Student: The target is a DUF4312 family protein from Bacillaceae, possibly just one domain of it.

Target sequence: MNKKITDYIYVHGKGSSKKKAVSQALAKIQSEVMRKYHDHMIIRVEPLDVEISNSEEEKYIEKFLFFFFKREKINVSVELKITVSLFLLELCRENRGGWNV

Starting minibinder, 93 residues: DIERARRAIIGILEGYDSPEARRNASALRSMPTLILEFLAELASEAAEAESEEERNRRVMDAYNEAVEAIGGFYSKRDILIIILLLVKLAKNN

In silico complex, binder last:
């Protein structure tokens, strides 16, 4: 039976900039939906909204050539909350437990 | 302003009499703000190029990065067109 639901998916990403951290996180959405709904066939995943639910930056000083040069570096970690519309088909319920062979 | 850029690109796309431009505009209308900001940042980096050759290279890099991140939700063609239009807007500013 086909059904359409709305759900929240959380993904994490990290990188040397906010853009890189967001990019890494966005790339994980499909696999996270597949993991959460592994007992369904996923017909369509539509992103309705994306927001940063948590963001952390760590700034540190990289020193080289003794103390003549300093460079500020950043580690960024983000958590994205993705609102998705999912079109699903239930697959395996009727074949589990031997009640419908 | 990201929403001003969204409206500008949609206006450009709706000026064409093309089913493909209409699909691209529809995708852009429903695109979450954070995703469009991500694309705009990639496009801004490409618009900073000092030569056409370097800009073309940066556009392809932006396209490849975007496809990896959001290619599951948007067609490659829509992604490329939006990036190119965002670069054009950034250059005009």
């Amino acid at each position: 039976m086909n059904k359409k639901i709305t759900d929240y998916i959380y993904v994490h990403g990290k990188g040397s900039s906010k853009k890189k951290a967001v990019s890494q996180a966005l790339a994980k959405i499909q696999s996270e939906v597949m993991r959460k709904y592994h007992d369904h066939m996923i017909i369509r995943v539509e992103p309705l909204d994306v927001e940063i639910s948590n963001s952390e930056e760590e700034k540190y000083i990289e020193k080289f050539l003794f103390f003549f040069f300093k460079r500020e570096k950043i580690n960024v970690s983000v958590e994205l909350k993705i609102t998705v519309s999912l079109f699903l088909l239930e697959l395996c319920r009727e074949n589990r437990g031997g009640w419908n062979v | 302003d990201i929403e001003r850029a969204r409206r500008a690109i949609i206006g450009i796309l709706e000026g064409y009499d093309s089913p493909e431009a209409r699909r691209n505009a529809s995708a852009l209308r429903s695109m979450p703000t954070l995703i469009l900001e991500f694309l705009a940042e990639l496009a801004s980096e490409a618009a900073e190029a000092e030569s056409e050759e370097e800009r073309n290279r940066r556009v392809m890099d932006a396209y490849n990065e975007a496809v990896e991140a959001i290619g599951g939700f948007y067609s490659k063609r829509d992604i490329l067109i939006i990036i190119l239009l965002l670069v054009k807007l950034a250059k005009n500013n």

Where does the binder sit?

Tutor: It covers a helix and a neighbouring strand. The target's helix presents Lys19, Ser23 and Leu26, and its strand offers the nonpolar Val45, Pro47, Val50 and Ile52. All structures and outcomes here are computed predictions, with nothing measured experimentally.

Student: Each design changes the best binder so far, the incumbent. What does G72S do?

Tutor: It is predicted to bind better and becomes the incumbent. Gly72, in a binder loop, only grazes target Gln30, whereas serine rests against it. A small polar side chain plausibly suits this polar edge of the site. Binder Pro32 also gains a contact with target Leu48.

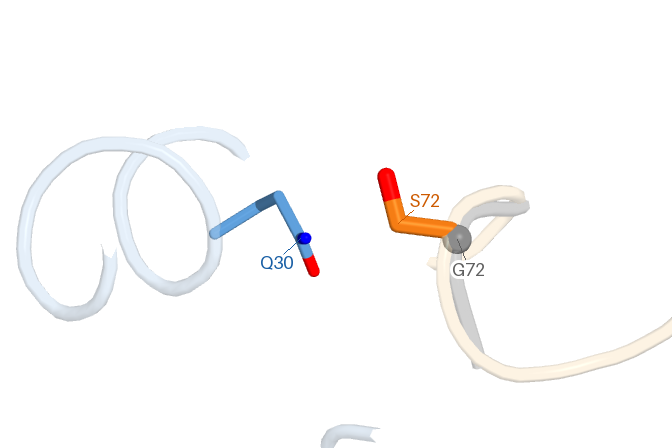
G72S beside target Gln30, with old side chains in gray, new ones in orange and target residues in blue. Only one of the repeated predictions is pictured each time, with dashes for its possible hydrogen bonds; a bond that most other predictions lack is treated as absent in the text.

Student: What about S30G with F73V?

Tutor: This design is expected to be a stronger binder, and both changes are kept. Binder position 30, in helix 2, skims target Pro47 either way. In the loop, Val73 retains phenylalanine's contacts with target Val45 and Pro47 but gives up Ile29, while binder Leu34 loses target Glu51. Fewer contacts don't readily explain a gain, and neither change can be credited alone.

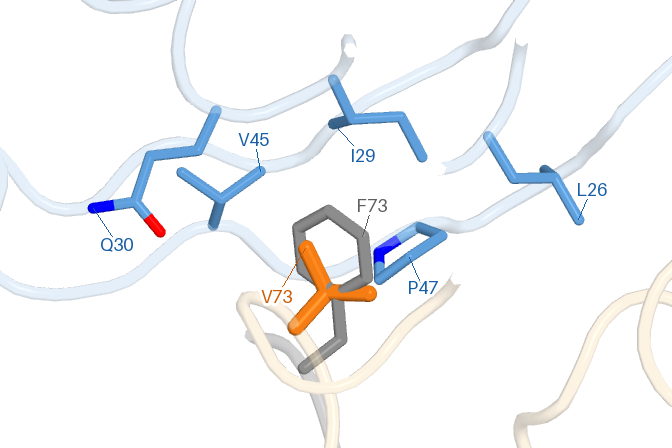
F73V with target Leu26, Ile29, Gln30, Val45 and Pro47.

Student: And N56R, I70L and I81T together?

Tutor: The set is predicted to be advantageous, so all three carry forward. In binder helix 4, Leu70 lies against target Leu26, as isoleucine does. Positions 56 and 81 make no lasting target contact before or after. Leucine may fit its nonpolar neighbour or its own helix better, but its share of the gain is unknown.

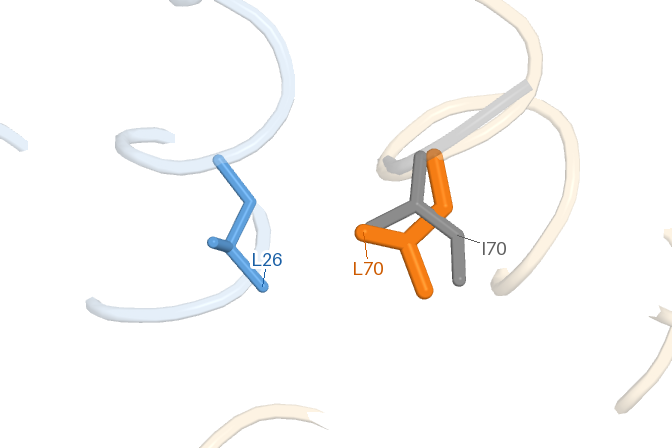
I70L next to target Leu26.

Student: How does A5L fare?

Tutor: It is predicted to be tolerated, without gain, so the incumbent stays. Neither alanine nor leucine at this spot in binder helix 1 engages the target.

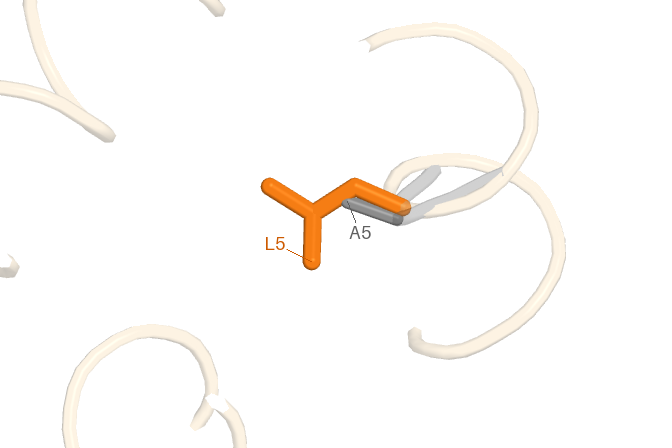
A5L, with no target residue near enough to draw.

Student: What happens with F38Y, E41D and E65R?

Tutor: The design is predicted to bind far worse and is set aside. In binder helix 3, Tyr38 keeps the ring's contacts with target Lys19, Ser23 and Leu26 and adds a hydrogen bond to Ser23. But the shorter Asp41 hardly reaches Lys19, which glutamate lies against, and binder Leu42 loses that lysine too. In helix 4, Arg65 drops glutamate's faint contacts with target Lys19 and Ser23. Looser packing and less negative charge around the lysine could be the cost, though the changes aren't separated.

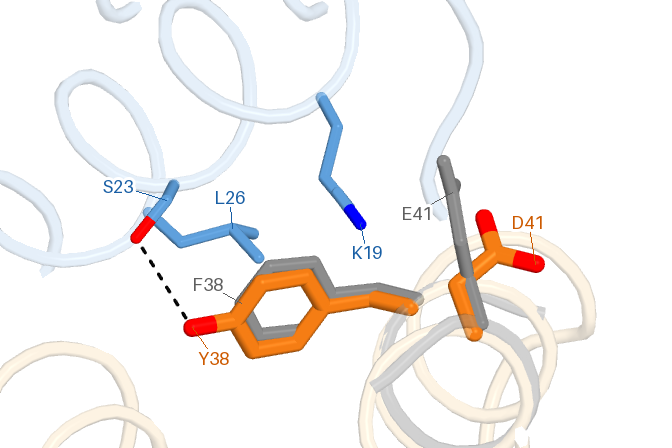
F38Y and E41D with target Lys19, Ser23 and Leu26.

Student: And P32L alone?

Tutor: That is predicted to be severely damaging, and proline stays. From its binder loop, Pro32 lies along target Pro47, Leu48, Asp49 and Val50. With leucine, the binder cannot be placed reliably. Proline's compact, rigid ring probably both fits the strand and holds the loop in shape.

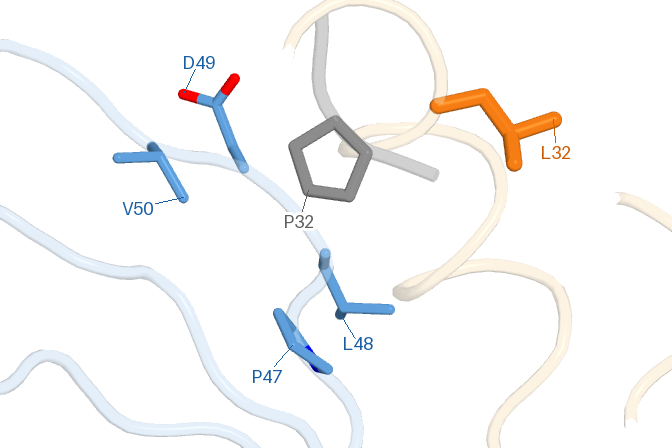
P32L laid onto the incumbent's pose, with target Pro47, Leu48, Asp49 and Val50.

Student: What does I10V do?

Tutor: It is predicted to bind about equally well and isn't kept. The change trims one carbon from a side chain in binder helix 1, which has no regular target contact in either form.

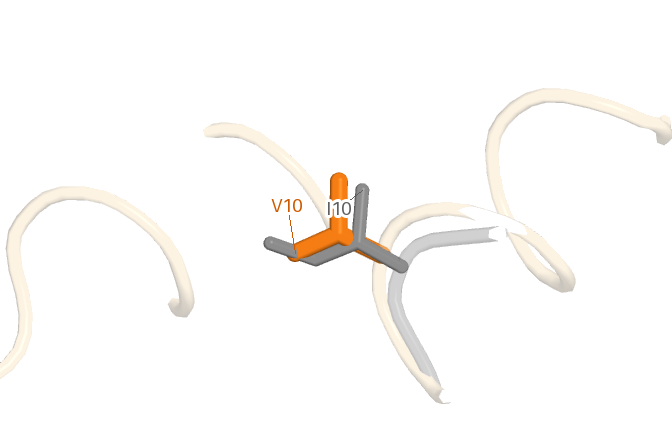
I10V, with no target residue within drawing range.

Student: How about A69G?

Tutor: This is expected to be a much weaker binder, so alanine remains. Ala69, in binder helix 4, sits against target Ser23 and forms a backbone-to-backbone hydrogen bond with target Ala27. Glycine keeps the bond but loses the packing. The methyl group seems to matter, whether by filling that space, by steadying the helix, or both.

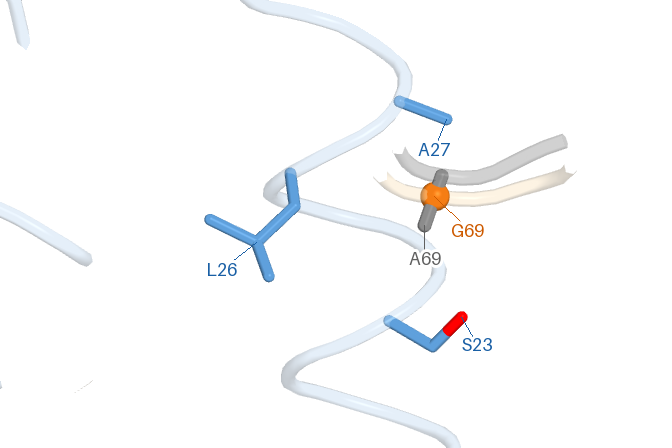
A69G with target Ser23, Leu26 and Ala27.

Student: What comes of G30T with I35Y?

Tutor: The pair is predicted to bind far worse and is dropped. In the incumbent, Gly30 only brushes target Pro47, while Ile35 in helix 3 nestles against target Pro47 and Val50. The new design has no dependable bound arrangement. A bulky ring with a hydroxyl may not fit that nonpolar patch, but the threonine could contribute too.

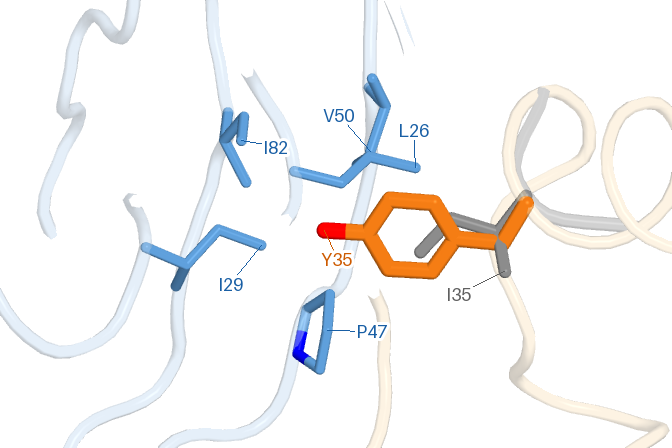
I35Y overlaid on the incumbent's pose, with target Leu26, Ile29, Pro47, Val50 and Ile82.

Student: And L70M with V73I?

Tutor: A weaker binder is expected, so the incumbent holds. Binder Met70 makes only glancing contact with target Leu26, where leucine packs against it. Binder Ile73 keeps target Val45 and Pro47 and adds Ile29. The loosened contact with Leu26 may be responsible. Also, both phenylalanine and isoleucine at 73 reach Ile29 and both belong to the less favored design in their comparisons, though neither is compared with valine in isolation.

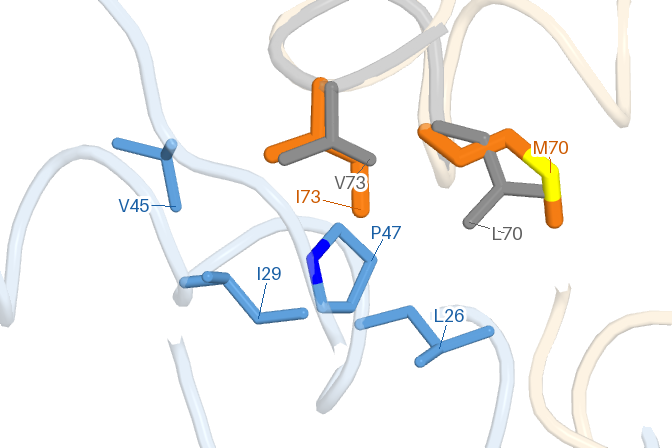
V73I and L70M with target Leu26, Ile29, Val45 and Pro47.

Student: What about L36V and R55D?

Tutor: They are predicted to be tolerated, leaving the incumbent in place. Binder helices 3 and 4 both meet the target, but these positions on them make no sustained contact with either the old or the new side chains. That may be why even a charge reversal has so little effect.

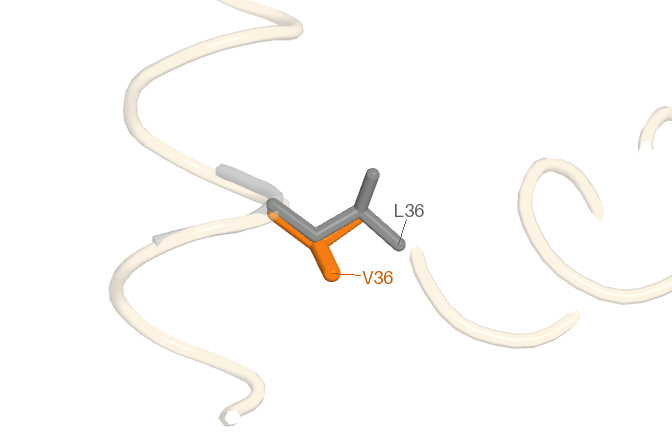
L36V, with no target residue close enough to show.

Student: How does E48A turn out?

Tutor: Predicted binding is essentially unchanged, and the change isn't adopted. Neither glutamate nor alanine at this position in binder helix 3 holds on to the target, so this particular charge appears dispensable.

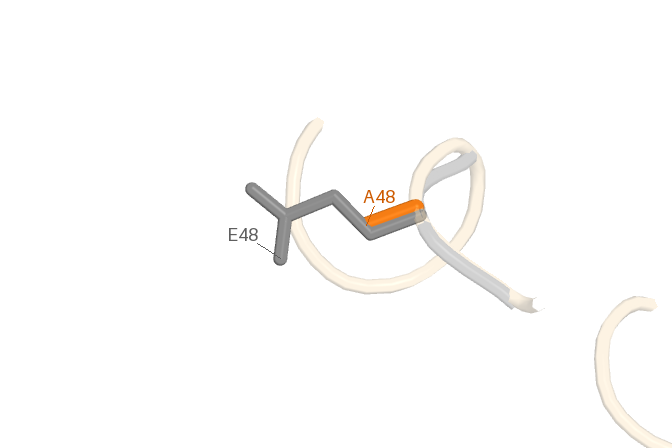
E48A, with no target residue near enough to appear.

Student: What do F38W and E41Y do?

Tutor: Together they are predicted to be damaging, and neither is kept. Binder Trp38 retains target Ser23 and Leu26, adds Val22, and trades packing against Lys19 for a hydrogen bond to its backbone. Binder Tyr41 still leans on that lysine but lacks glutamate's negative charge. Extra bulk or lost charge could explain the result. As with Tyr38, a new hydrogen bond is no guarantee of a better design.

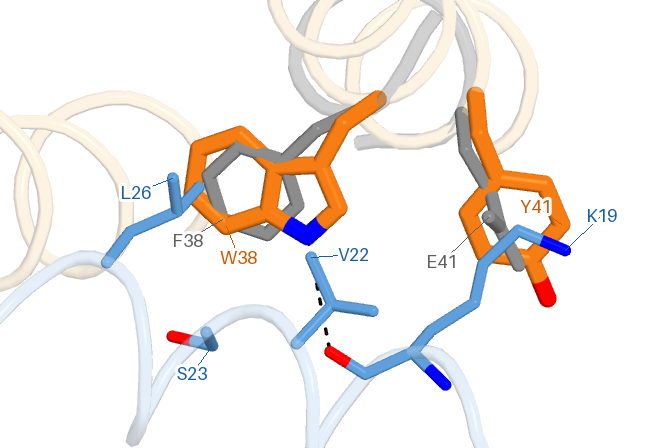
F38W and E41Y with target Lys19, Val22, Ser23 and Leu26.

Student: And I35T with E65V?

Tutor: This design is expected to be a far weaker binder and is discarded. Binder Ile35 presses on target Pro47 and Val50, while Glu65 only skirts target Lys19 and Ser23. After the changes, no trustworthy placement emerges. I suspect the smaller, polar threonine suits the nonpolar patch poorly, which would fit the tyrosine result there. Still, both designs that replace Glu65 also fare badly, so its loss may matter.

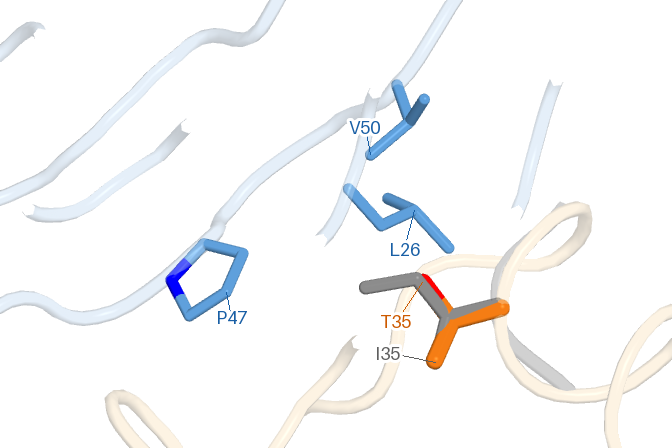
I35T superimposed on the incumbent's pose, with target Leu26, Pro47 and Val50.

Student: What about S18T, R23E and E45D?

Tutor: The trio is predicted to bind much like the incumbent, which stays. In binder helix 3, Glu45 both packs against target Lys19 and forms a salt bridge with it. The shorter aspartate keeps only the salt bridge, suggesting that charge matters more than length here. Binder positions 18 and 23 have no stable target contact either way.

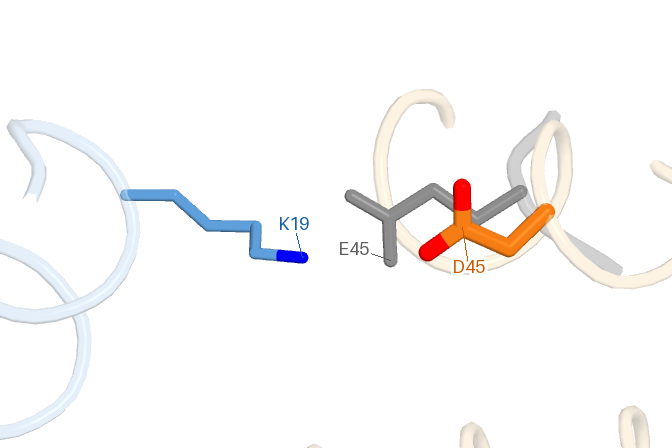
E45D beside target Lys19.

Student: And R23E by itself?

Tutor: It is predicted to be neutral and isn't carried forward. Neither arginine nor glutamate here, in binder helix 2, engages the target. This makes it less likely that R23E hides a cost of E45D in the previous design.

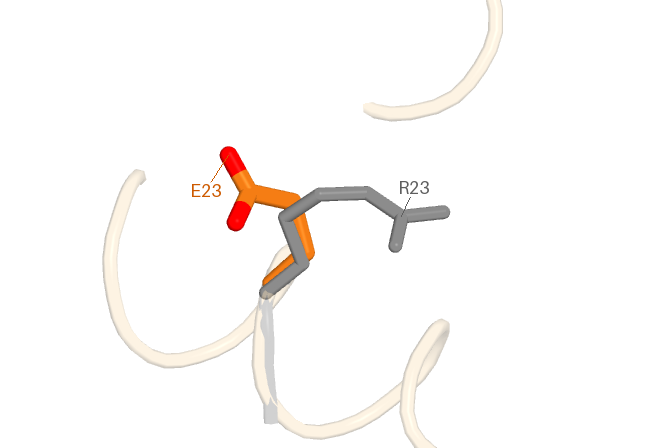
R23E, with no target residue close enough to include.

Student: How do E45D, E50P and L80K fare?

Tutor: They are predicted to be tolerated, with no advantage over the incumbent. Binder Asp45 again loses the packing but preserves the salt bridge to target Lys19, supporting the idea that either acid serves. Binder positions 50, in a loop, and 80, in helix 5, form no persistent target contact before or after.

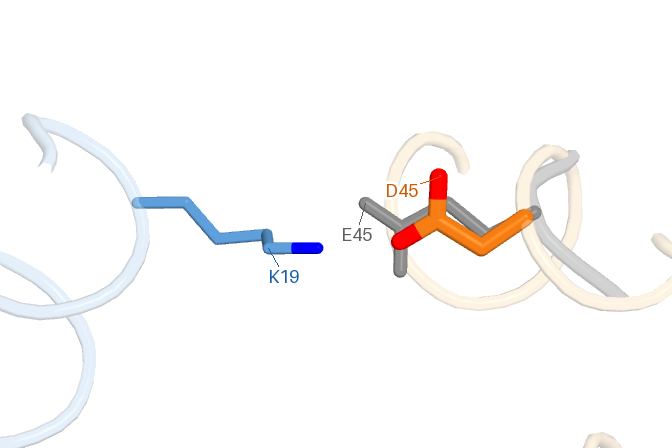
E45D in this design, with target Lys19.

Student: Which design is best overall?

Tutor: The one carrying S30G, N56R, I70L, G72S, F73V and I81T. It is predicted to bind far better than the start, and its interface is modelled with confidence.

Its sequence: DIERARRAIIGILEGYDSPEARRNASALRGMPTLILEFLAELASEAAEAESEEERRRRVMDAYNEAVEALGSVYSKRDILTIILLLVKLAKNN

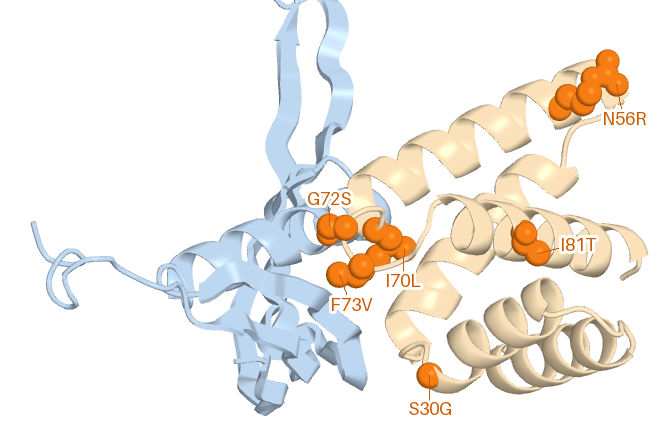
The final complex, with the target pale blue, the binder pale orange and side chains that differ from the start as orange spheres.

Student: So what does this target want from a binder?

Tutor: Along the target's strand, the predictions favor close nonpolar packing: binder Pro32 across the stretch from Pro47 to Val50, Leu34 on Val50 and Ile52, Ile35 on Pro47 and Val50, Val73 on Val45 and Pro47, and the ring of Tyr74 on Pro47.

Along the target's helix, they favor binder Phe38 and Leu70 against Leu26, a small Ala69 against Ser23, and Ser72 beside Gln30. Around target Lys19, they favor binder Glu41, Leu42 and an acid of either length at 45. The evidence is cleanest for binder Pro32, Ala69 and Ser72, each isolated by a single change. The rest comes from grouped changes or contacts alone.

The predictions argue against leucine at binder position 32 and glycine at 69. Less directly, they disfavor a bulky or polar residue at 35, larger rings at 38 combined with replacing Glu41, and methionine at 70 paired with isoleucine at 73. Designs that change only positions away from the target make little predicted difference.